# Antibody variants against a putative biotin/lipoyl attachment domain

The surface covered by this antibody Fv was a patch of strands and connecting loops on a putative biotin/lipoyl attachment domain from Pseudomonadota. It offered a mixture of hydrophobic side chains, charged groups and accessible backbone. All structures and binding effects described here were computed, and none was measured.

Target sequence: MSDIKIDEALWASSIFPEGTLVRWLVPDGASVAAGHGIAVVRIEDALHEITAPSDGRITIVAGENSVVDPGALIATLSE

Starting Fv: VH: QVQLQESGPGLVKPSETLSLTCTVSGFSVSIDNWHWVRQAPGKGLEWLGVIFSNGSTAYNTPFTSRLTISVDTSKNQFSLKLSSVTAADTAVYYCARQTSLTRYHWGQGTLVTVSS VL: EIVLTQSPDFQSVTPKEKVTITCRASQSVDKGLHWYQQKPDQSPKLLIKHATELASGIPSRFSGSGSGTDFTLTINSLEAEDAATYYCQQQLTLLITFGQGTKLEIK

Predicted complex (target, then binder):
């Protein structure tokens, strides 16, 4: 089981550490493959697609429209 | 490489059920999102619905009462059933695999004609 | 439900002309608006993602602009191969919507 956290590097040119989880591309309990898209986050004016770091089944932690910070836990991934 | 191929009857009578199967090769149907989209002759694209790897579905609002999307993991296929068809359901039907927000892998499409 | 309305439905165009196609969303989709090209007997091909981002392998004569509810696809110097039908698409939710399409033909 591994944590899915938003990469802090997405805020590299921002002084405000706040983003929004705009949408999940898969529902809770879905099976995903490494490198495939799972969520969209907005940081300032940019949309960022978050990808699965490995194969597995996703458990969603952060809801749609929630505020997310650098390094925020948004889901877990289990084999 | 992943390939998708639609199959089913090319002609369906009005009021009957339109049944199509998408056969997936090169990747497991148990992963990612699997869509059906159609296009009536001379008309635009119309999204019908999606089935997710956990078995849940989402359907476009006009189709919620008539549409069923399902998966058969043993055959690596997913399917569409559209009940009570009319001539308005005549279209090319595409299956598609979604691997990201904007990345879709489309099948070739299959024409289904609804006619007496 | 988010409705996407394109304009025009059809346009007959001359090569080398600048072409502008618009898409209006019934409610804000932020930059979650994408443009597809479809040629006869082919599946749709992504041109522009996130309103303004050129997809891989797409010629630079294509560009997109807009945010919220009003979006534009521009072809700066039309080529004969650009004769196709163009669709805007939104995916702000799991429910996907396409615009009705804009057909471009060469005079």
């Amino acid at each position: 089981m591994s944590d899915i956290k938003i990469d802090e590097a997405l805020w590299a040119s921002s002084i405000f550490p706040e983003g929004t989880l705009v949408r999940w591309l898969v529902p809770d309990g879905a099976s995903v493959a490494a490198g495939h898209g799972i969520a969209v986050v907005r940081i300032e004016d940019a949309l960022h697609e978050i990808t699965a770091p490995s194969d597995g089944r996703i458990t969603i932690v952060a809801g749609e429209n929630s505020v997310v910070d650098p390094g925020a836990l948004i889901a877990t991934l289990s084999e | 490489q992943v390939q998708l191929q639609e199959s089913g009857p090319g002609l369906v009578k009005p009021s009957e059920t339109l049944s199509l199967t998408c056969t997936v090769s090169g990747f497991s149907v148990s992963i990612d999102n699997w869509h059906w989209v159609r296009q009536a002759p001379g008309k635009g694209l119309e999204w019908l619905g999606v089935i997710f790897s956990n078995g849940s579905t989402a359907y476009n609002t006009p189709f919620t009462s008539r549409l069923t999307i399902s998966v058969d993991t043993s055959k690596n296929q997913f399917s569409l059933k559209l009940s009570s068809v009319t001539a308005a359901d005549t279209a090319v039907y595409y299956c598609a695999r979604q691997t990201s927000l904007t990345r879709y892998h489309w099948g070739q499409g299959t024409l289904v004609t609804v006619s007496s | 439900e988010i409705v996407l309305t394109q304009s025009p439905d059809f346009q007959s165009v001359t090569p080398k002309e600048k072409v502008t196609i618009t898409c209006r969303a019934s409610q804000s989709v932020d930059k979650g608006l994408h443009w597809y090209q479809q040629k006869p007997d082919q599946s749709p091909k992504l041109l522009i993602k996130h309103a303004t981002e050129l997809a891989s392998g797409i010629p630079s004569r294509f560009s997109g602009s807009g945010s919220g509810t009003d979006f534009t696809l521009t072809i700066n110097s039309l080529e004969a191969e650009d004769a196709a039908t163009y669709y805007c698409q939104q995916q702000l939710t799991l429910l996907i919507t396409f615009g009705q399409g804009t057909k471009l033909e060469i005079k």

Residues are numbered sequentially along each chain, without an antibody numbering scheme. At the start, the heavy chain lay mainly over target residues L25 to V40, while the light chain met target V22, R23 and R42. Each candidate carried one swap and was compared with the incumbent, the best design up to that point.

## 1. Heavy-chain T99→S

Heavy-chain T99→S left predicted affinity about level, and the starting design remained the incumbent. In CDR-H3, threonine and serine both rested against target H36 and formed a backbone-to-backbone hydrogen bond with target G37. Neither contact appeared to need threonine's extra methyl group.

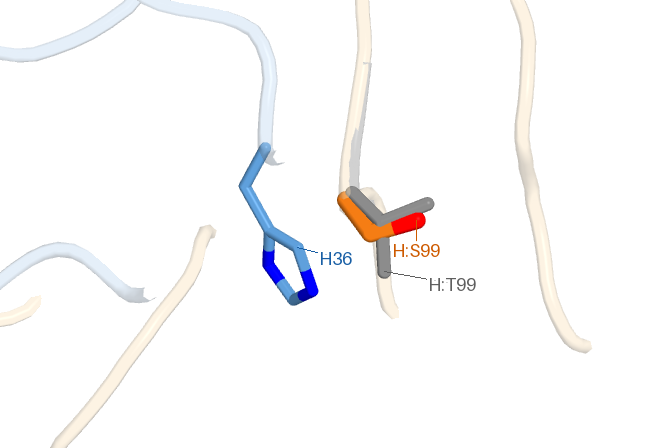
Heavy-chain T99→S beside target H36, with the old side chain in gray, the new one in orange and the target in blue. In every panel, a dashed line is a polar contact in that particular model; the description keeps to bonds found in a majority of the models.

## 2. Heavy-chain S100→G

With heavy-chain S100→G, predicted affinity rose sharply, and this candidate became the incumbent. Before and after, this CDR-H3 position only grazed target L25, G37 and E49, although heavy-chain R103 gained a salt bridge with target E49. Glycine takes up the least room and allows backbone angles that other residues resist, so it may have let the loop settle more comfortably.

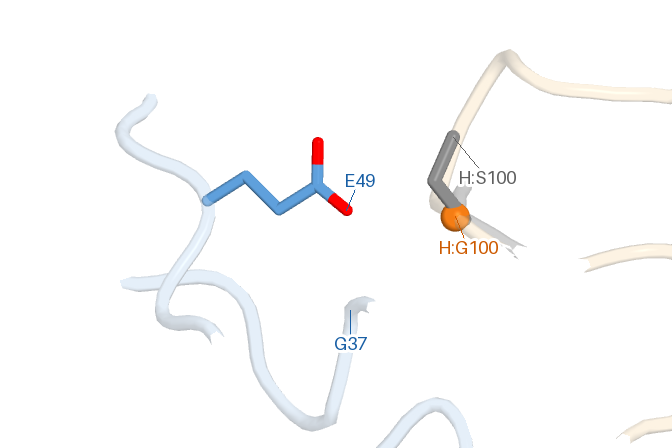
Heavy-chain S100→G with target G37 and E49.

## 3. Heavy-chain F52→T

Heavy-chain F52→T made a far poorer predicted binder and was dropped. The phenylalanine, in CDR-H2, had lain against target P27, whereas the threonine variant could not be placed reliably on the target. Aromatic rings pair well with proline rings, and a short, branched side chain probably could not supply that broad surface.

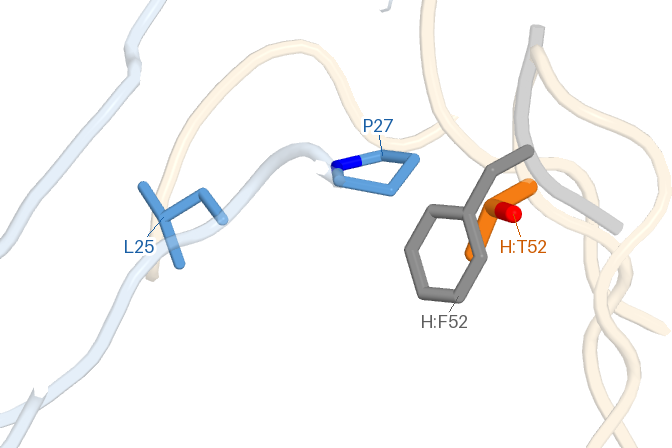
Heavy-chain F52→T with target L25 and P27.

## 4. Heavy-chain I31→V

The candidate with heavy-chain I31→V scored about even with the incumbent, so isoleucine stayed. Both versions of this CDR-H1 residue nestled against target S31, V32 and A33. Valine is branched like isoleucine but has one carbon fewer, and it seemed large enough to cover the same patch.

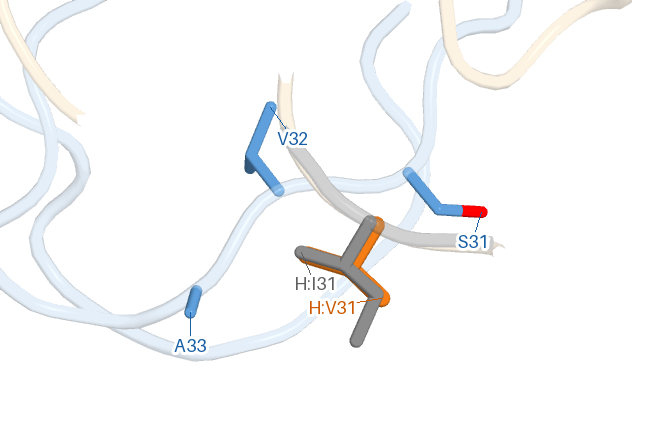
Heavy-chain I31→V alongside target S31, V32 and A33.

## 5. Light-chain L94→E

Light-chain L94→E made little difference to predicted affinity and was not kept. Leucine and glutamate alike only skimmed target R23 from CDR-L3, so the new negative charge formed no salt bridge with that arginine. Elsewhere, the bridge between heavy-chain R103 and target E49 disappeared at no evident cost, which suggested that it was not the main benefit of heavy-chain G100.

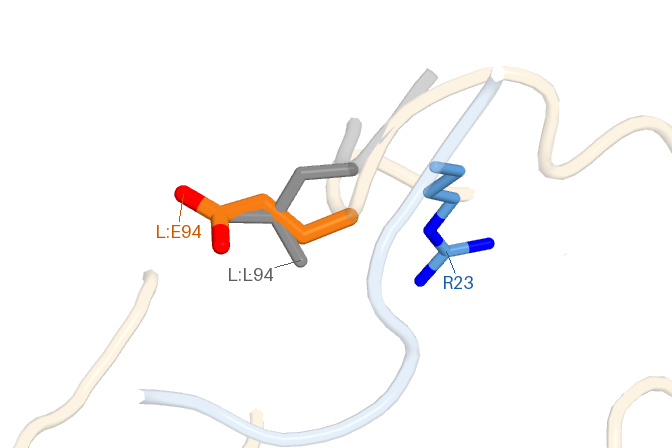
Light-chain L94→E near target R23.

## 6. Light-chain T93→N

Predicted affinity fell with light-chain T93→N, and the incumbent stood. The backbone of this CDR-L3 threonine had hydrogen-bonded to target R23, while asparagine made only a glancing contact with target E64. Heavy-chain N54 also lost its contact with target P27.

New contacts formed as well: heavy-chain F27 met target A33, heavy-chain D32 made a backbone-to-backbone hydrogen bond with target S31, and light-chain H50 reached target L47. Such scattered changes suggested that the Fv had shifted, with gains that did not repay the losses.

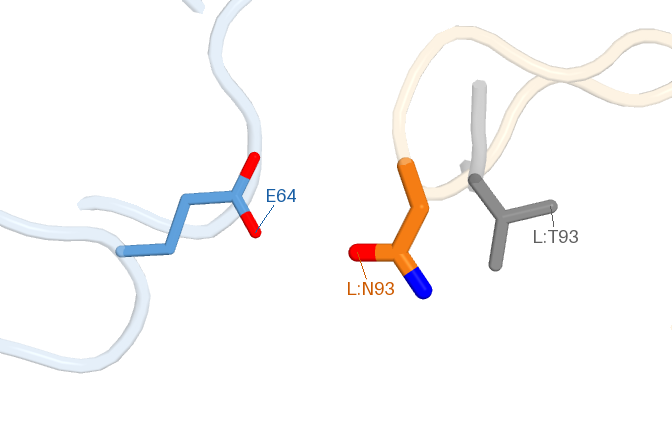
Light-chain T93→N with target E64, the old binder superimposed on the new pose.

## 7. Heavy-chain F52→M

Heavy-chain F52→M scored below the incumbent and was set aside. Methionine merely brushed target P27, where the ring had sat snugly. Its CDR-H2 neighbors, heavy-chain S53 and N54, lost their hydrogen bonds to the backbone of target S31 and D28, respectively, although heavy-chain F27 gained contact with target H36. A flexible hydrophobic side chain apparently seated this loop less well than phenylalanine did.

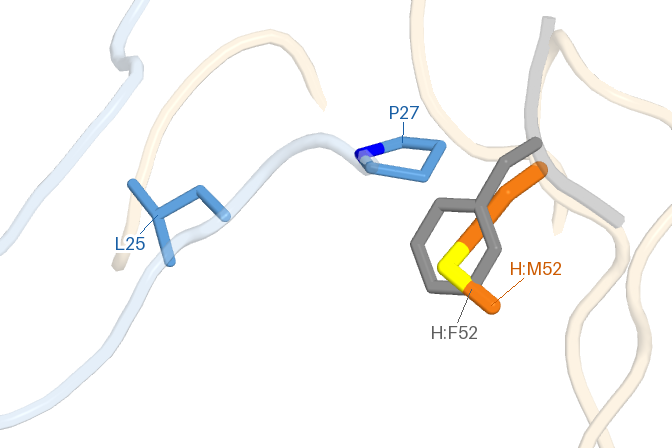
Heavy-chain F52→M beside target L25 and P27.

## 8. Heavy-chain G100→L

By the model, heavy-chain G100→L left the Fv far less likely to bind, so glycine was retained. The glycine had been in marginal contact with target L25, G37 and E49, and no dependable arrangement of the complex emerged with leucine. Sparse contacts need not mean spare room: leucine's bulk may have crowded the target or distorted CDR-H3.

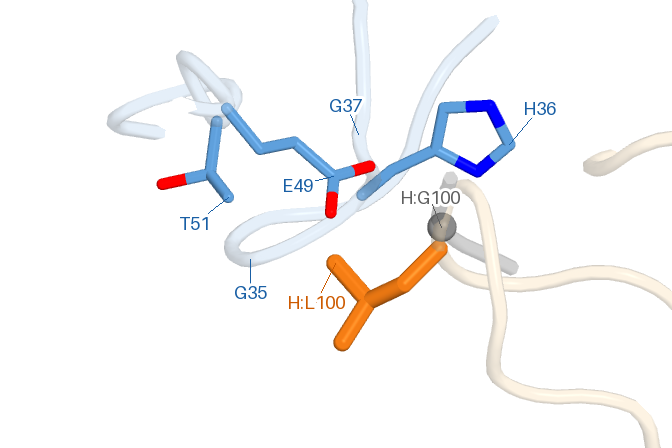
Heavy-chain G100→L with target G35, H36, G37, E49 and T51.

## 9. Light-chain L94→I

Light-chain L94→I gave a better predicted binder, which took over as the incumbent. Isoleucine, like leucine, hardly touched target R23, so the residue's own contacts did not explain the result. Light-chain H50 in CDR-L2, however, came to rest on target L47. Branching closer to the backbone may have subtly changed how the light chain sat.

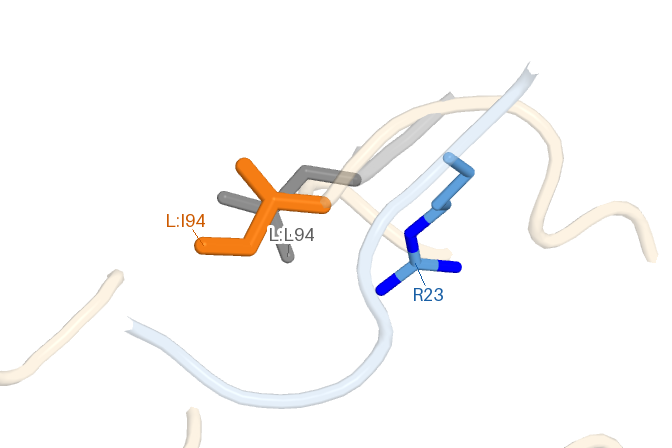
Light-chain L94→I near target R23.

## 10. Heavy-chain S53→R

Heavy-chain S53→R was far inferior by the score and was discarded. The CDR-H2 serine had tucked against target S31 and hydrogen-bonded to its backbone. With arginine, the position of the Fv became uncertain. A short hydroxyl-bearing side chain suits a close approach to backbone, and the long, charged arginine probably did not fit there.

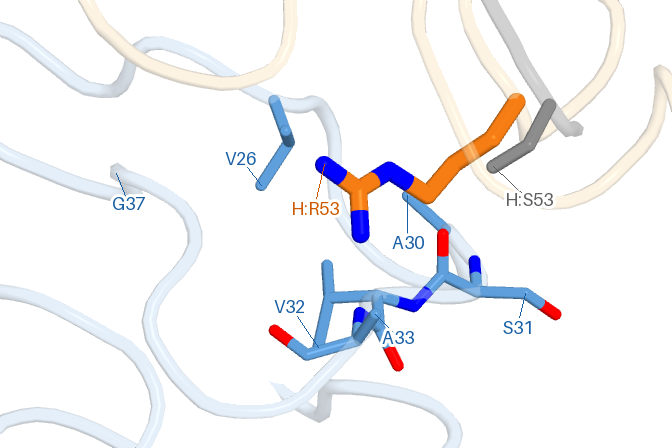
Heavy-chain S53→R with target V26, A30, S31, V32, A33 and G37, the variant superimposed on the earlier design's pose.

## 11. Heavy-chain N33→F

Predicted affinity fell steeply with heavy-chain N33→F, leaving the incumbent in place. From CDR-H1, asparagine had formed a hydrogen bond to the backbone of target L25, while the phenylalanine variant yielded no trustworthy complex. The ring could not replace that bond and was probably too bulky as well, despite the hydrophobic target residues nearby.

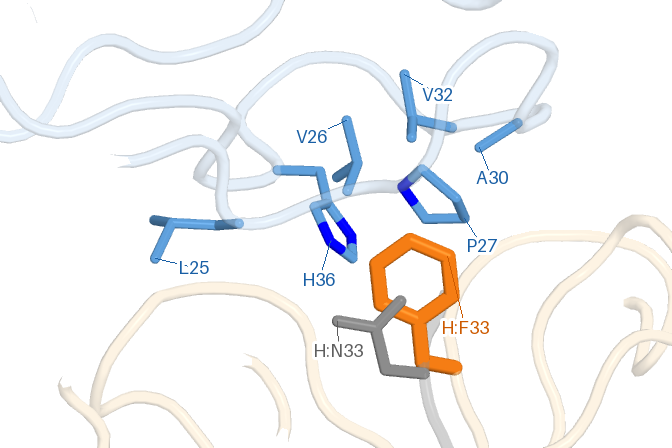
Heavy-chain N33→F among target L25, V26, P27, A30, V32 and H36.

## 12. Heavy-chain F52→D

The heavy-chain F52→D candidate scored far below the incumbent and went no further. The ring that had covered target P27 was gone, and the prediction settled on no clear binding mode. Aspartate is short and costly to remove from water, which likely made it a poor partner for the nonpolar proline.

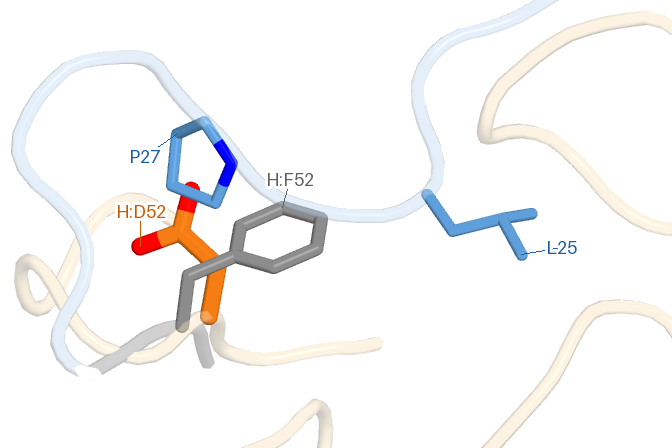
Heavy-chain F52→D with target L25 and P27.

## 13. Heavy-chain G100→S

Heavy-chain G100→S, a return to the starting residue, produced a poorer predicted binder and was not adopted. Serine kept the same faint contacts with target L25, G37 and E49, but light-chain H50 parted from target L47. Glycine had now outscored serine in two backgrounds, and leucine by a wide margin, consistent with a need for minimal bulk or a pliable backbone.

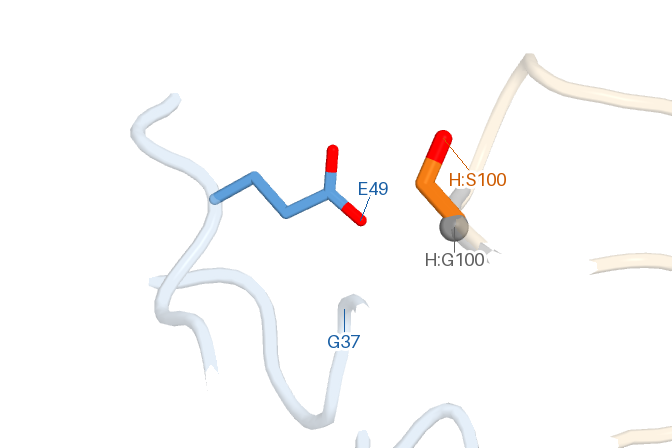
Heavy-chain G100→S beside target G37 and E49.

## 14. Heavy-chain F52→W

With heavy-chain F52→W, the Fv was less likely to bind, by the model, and phenylalanine stayed. Tryptophan still lay against target P27 and added a hydrogen bond to the backbone of target L25, but light-chain H50 lost contact with target L47. The larger ring may have nudged the Fv enough to outweigh its new bond. Of the residues tried here, phenylalanine seemed the best match in size and shape.

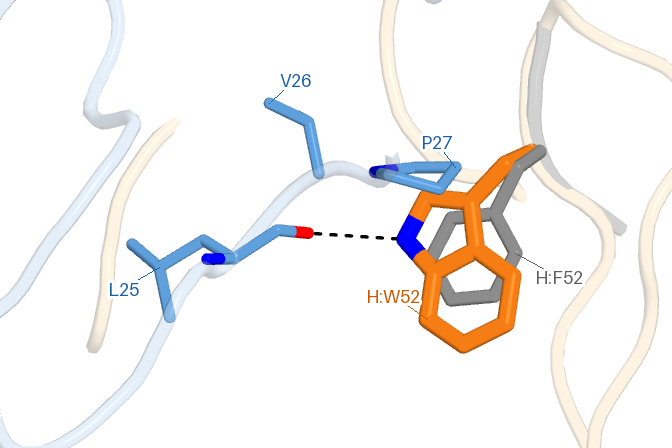
Heavy-chain F52→W with target L25, V26 and P27.

## 15. Light-chain G32→L

Light-chain G32→L scored above the incumbent and replaced it. Glycine in CDR-L1 had scarcely reached target L47, whereas leucine pressed against it. In the same loop, light-chain D30 added close contact with its salt-bridge partner, target R42, and light-chain K31 gained a hydrogen bond to the backbone of target D45. Pairing the two leucines plausibly buried hydrophobic surface and steadied the surrounding loop.

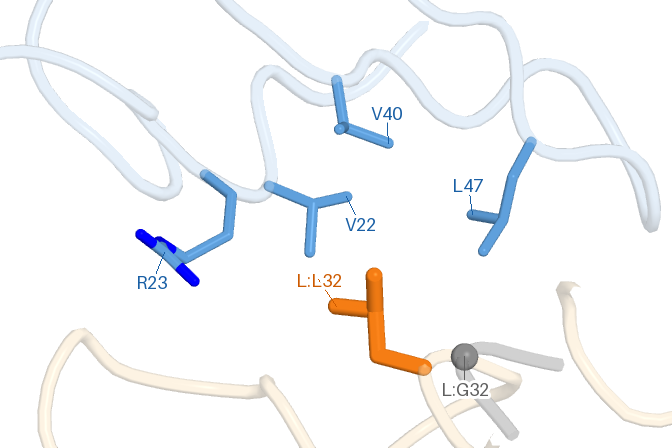
Light-chain G32→L with target V22, R23, V40 and L47.

## The resulting design

Candidate 15 was the best overall and a far better predicted binder than the start, with a confidently modelled interface. It carried heavy-chain S100→G, light-chain L94→I and light-chain G32→L.

Final Fv: VH: QVQLQESGPGLVKPSETLSLTCTVSGFSVSIDNWHWVRQAPGKGLEWLGVIFSNGSTAYNTPFTSRLTISVDTSKNQFSLKLSSVTAADTAVYYCARQTGLTRYHWGQGTLVTVSS VL: EIVLTQSPDFQSVTPKEKVTITCRASQSVDKLLHWYQQKPDQSPKLLIKHATELASGIPSRFSGSGSGTDFTLTINSLEAEDAATYYCQQQLTILITFGQGTKLEIK

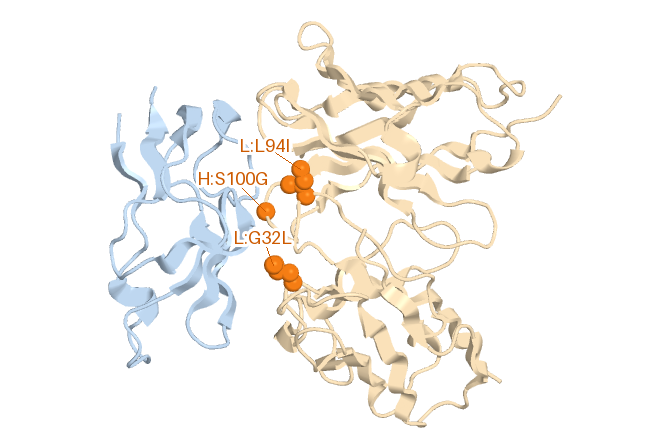
The whole final complex, with the target in pale blue, the binder in pale orange and the side chains that differ from the start as orange spheres.

## What this target wanted from a binder

On the heavy-chain side, the predictions favored phenylalanine at position 52 against target P27, flanked by compact polar residues that bonded to target backbone: heavy-chain N33 to L25, S53 to S31 and N54 to D28. Heavy-chain position 31 accepted isoleucine or valine, and position 99 threonine or serine, while position 100 did best as glycine. Heavy-chain F27 and D32 met target H36, and heavy-chain L101 covered target L25 and V40, though these three, like N54, were never varied.

On the light-chain side, the predictions favored a hydrophobic leucine at position 32 against target L47, isoleucine at 94, and threonine at 93, whose backbone bonded to target R23. The acidic light-chain D30 paired with target R42 but was not itself tested.

The swaps the predictions most strongly disfavored put bulky residues at heavy-chain positions 33, 53 or 100, or short polar or charged ones at 52. Methionine or tryptophan at heavy-chain 52 and asparagine at light-chain 93 carried smaller but clear costs. Among these candidates, added bulk raised predicted affinity only at light-chain 32, where a hydrophobic target side chain lay within reach.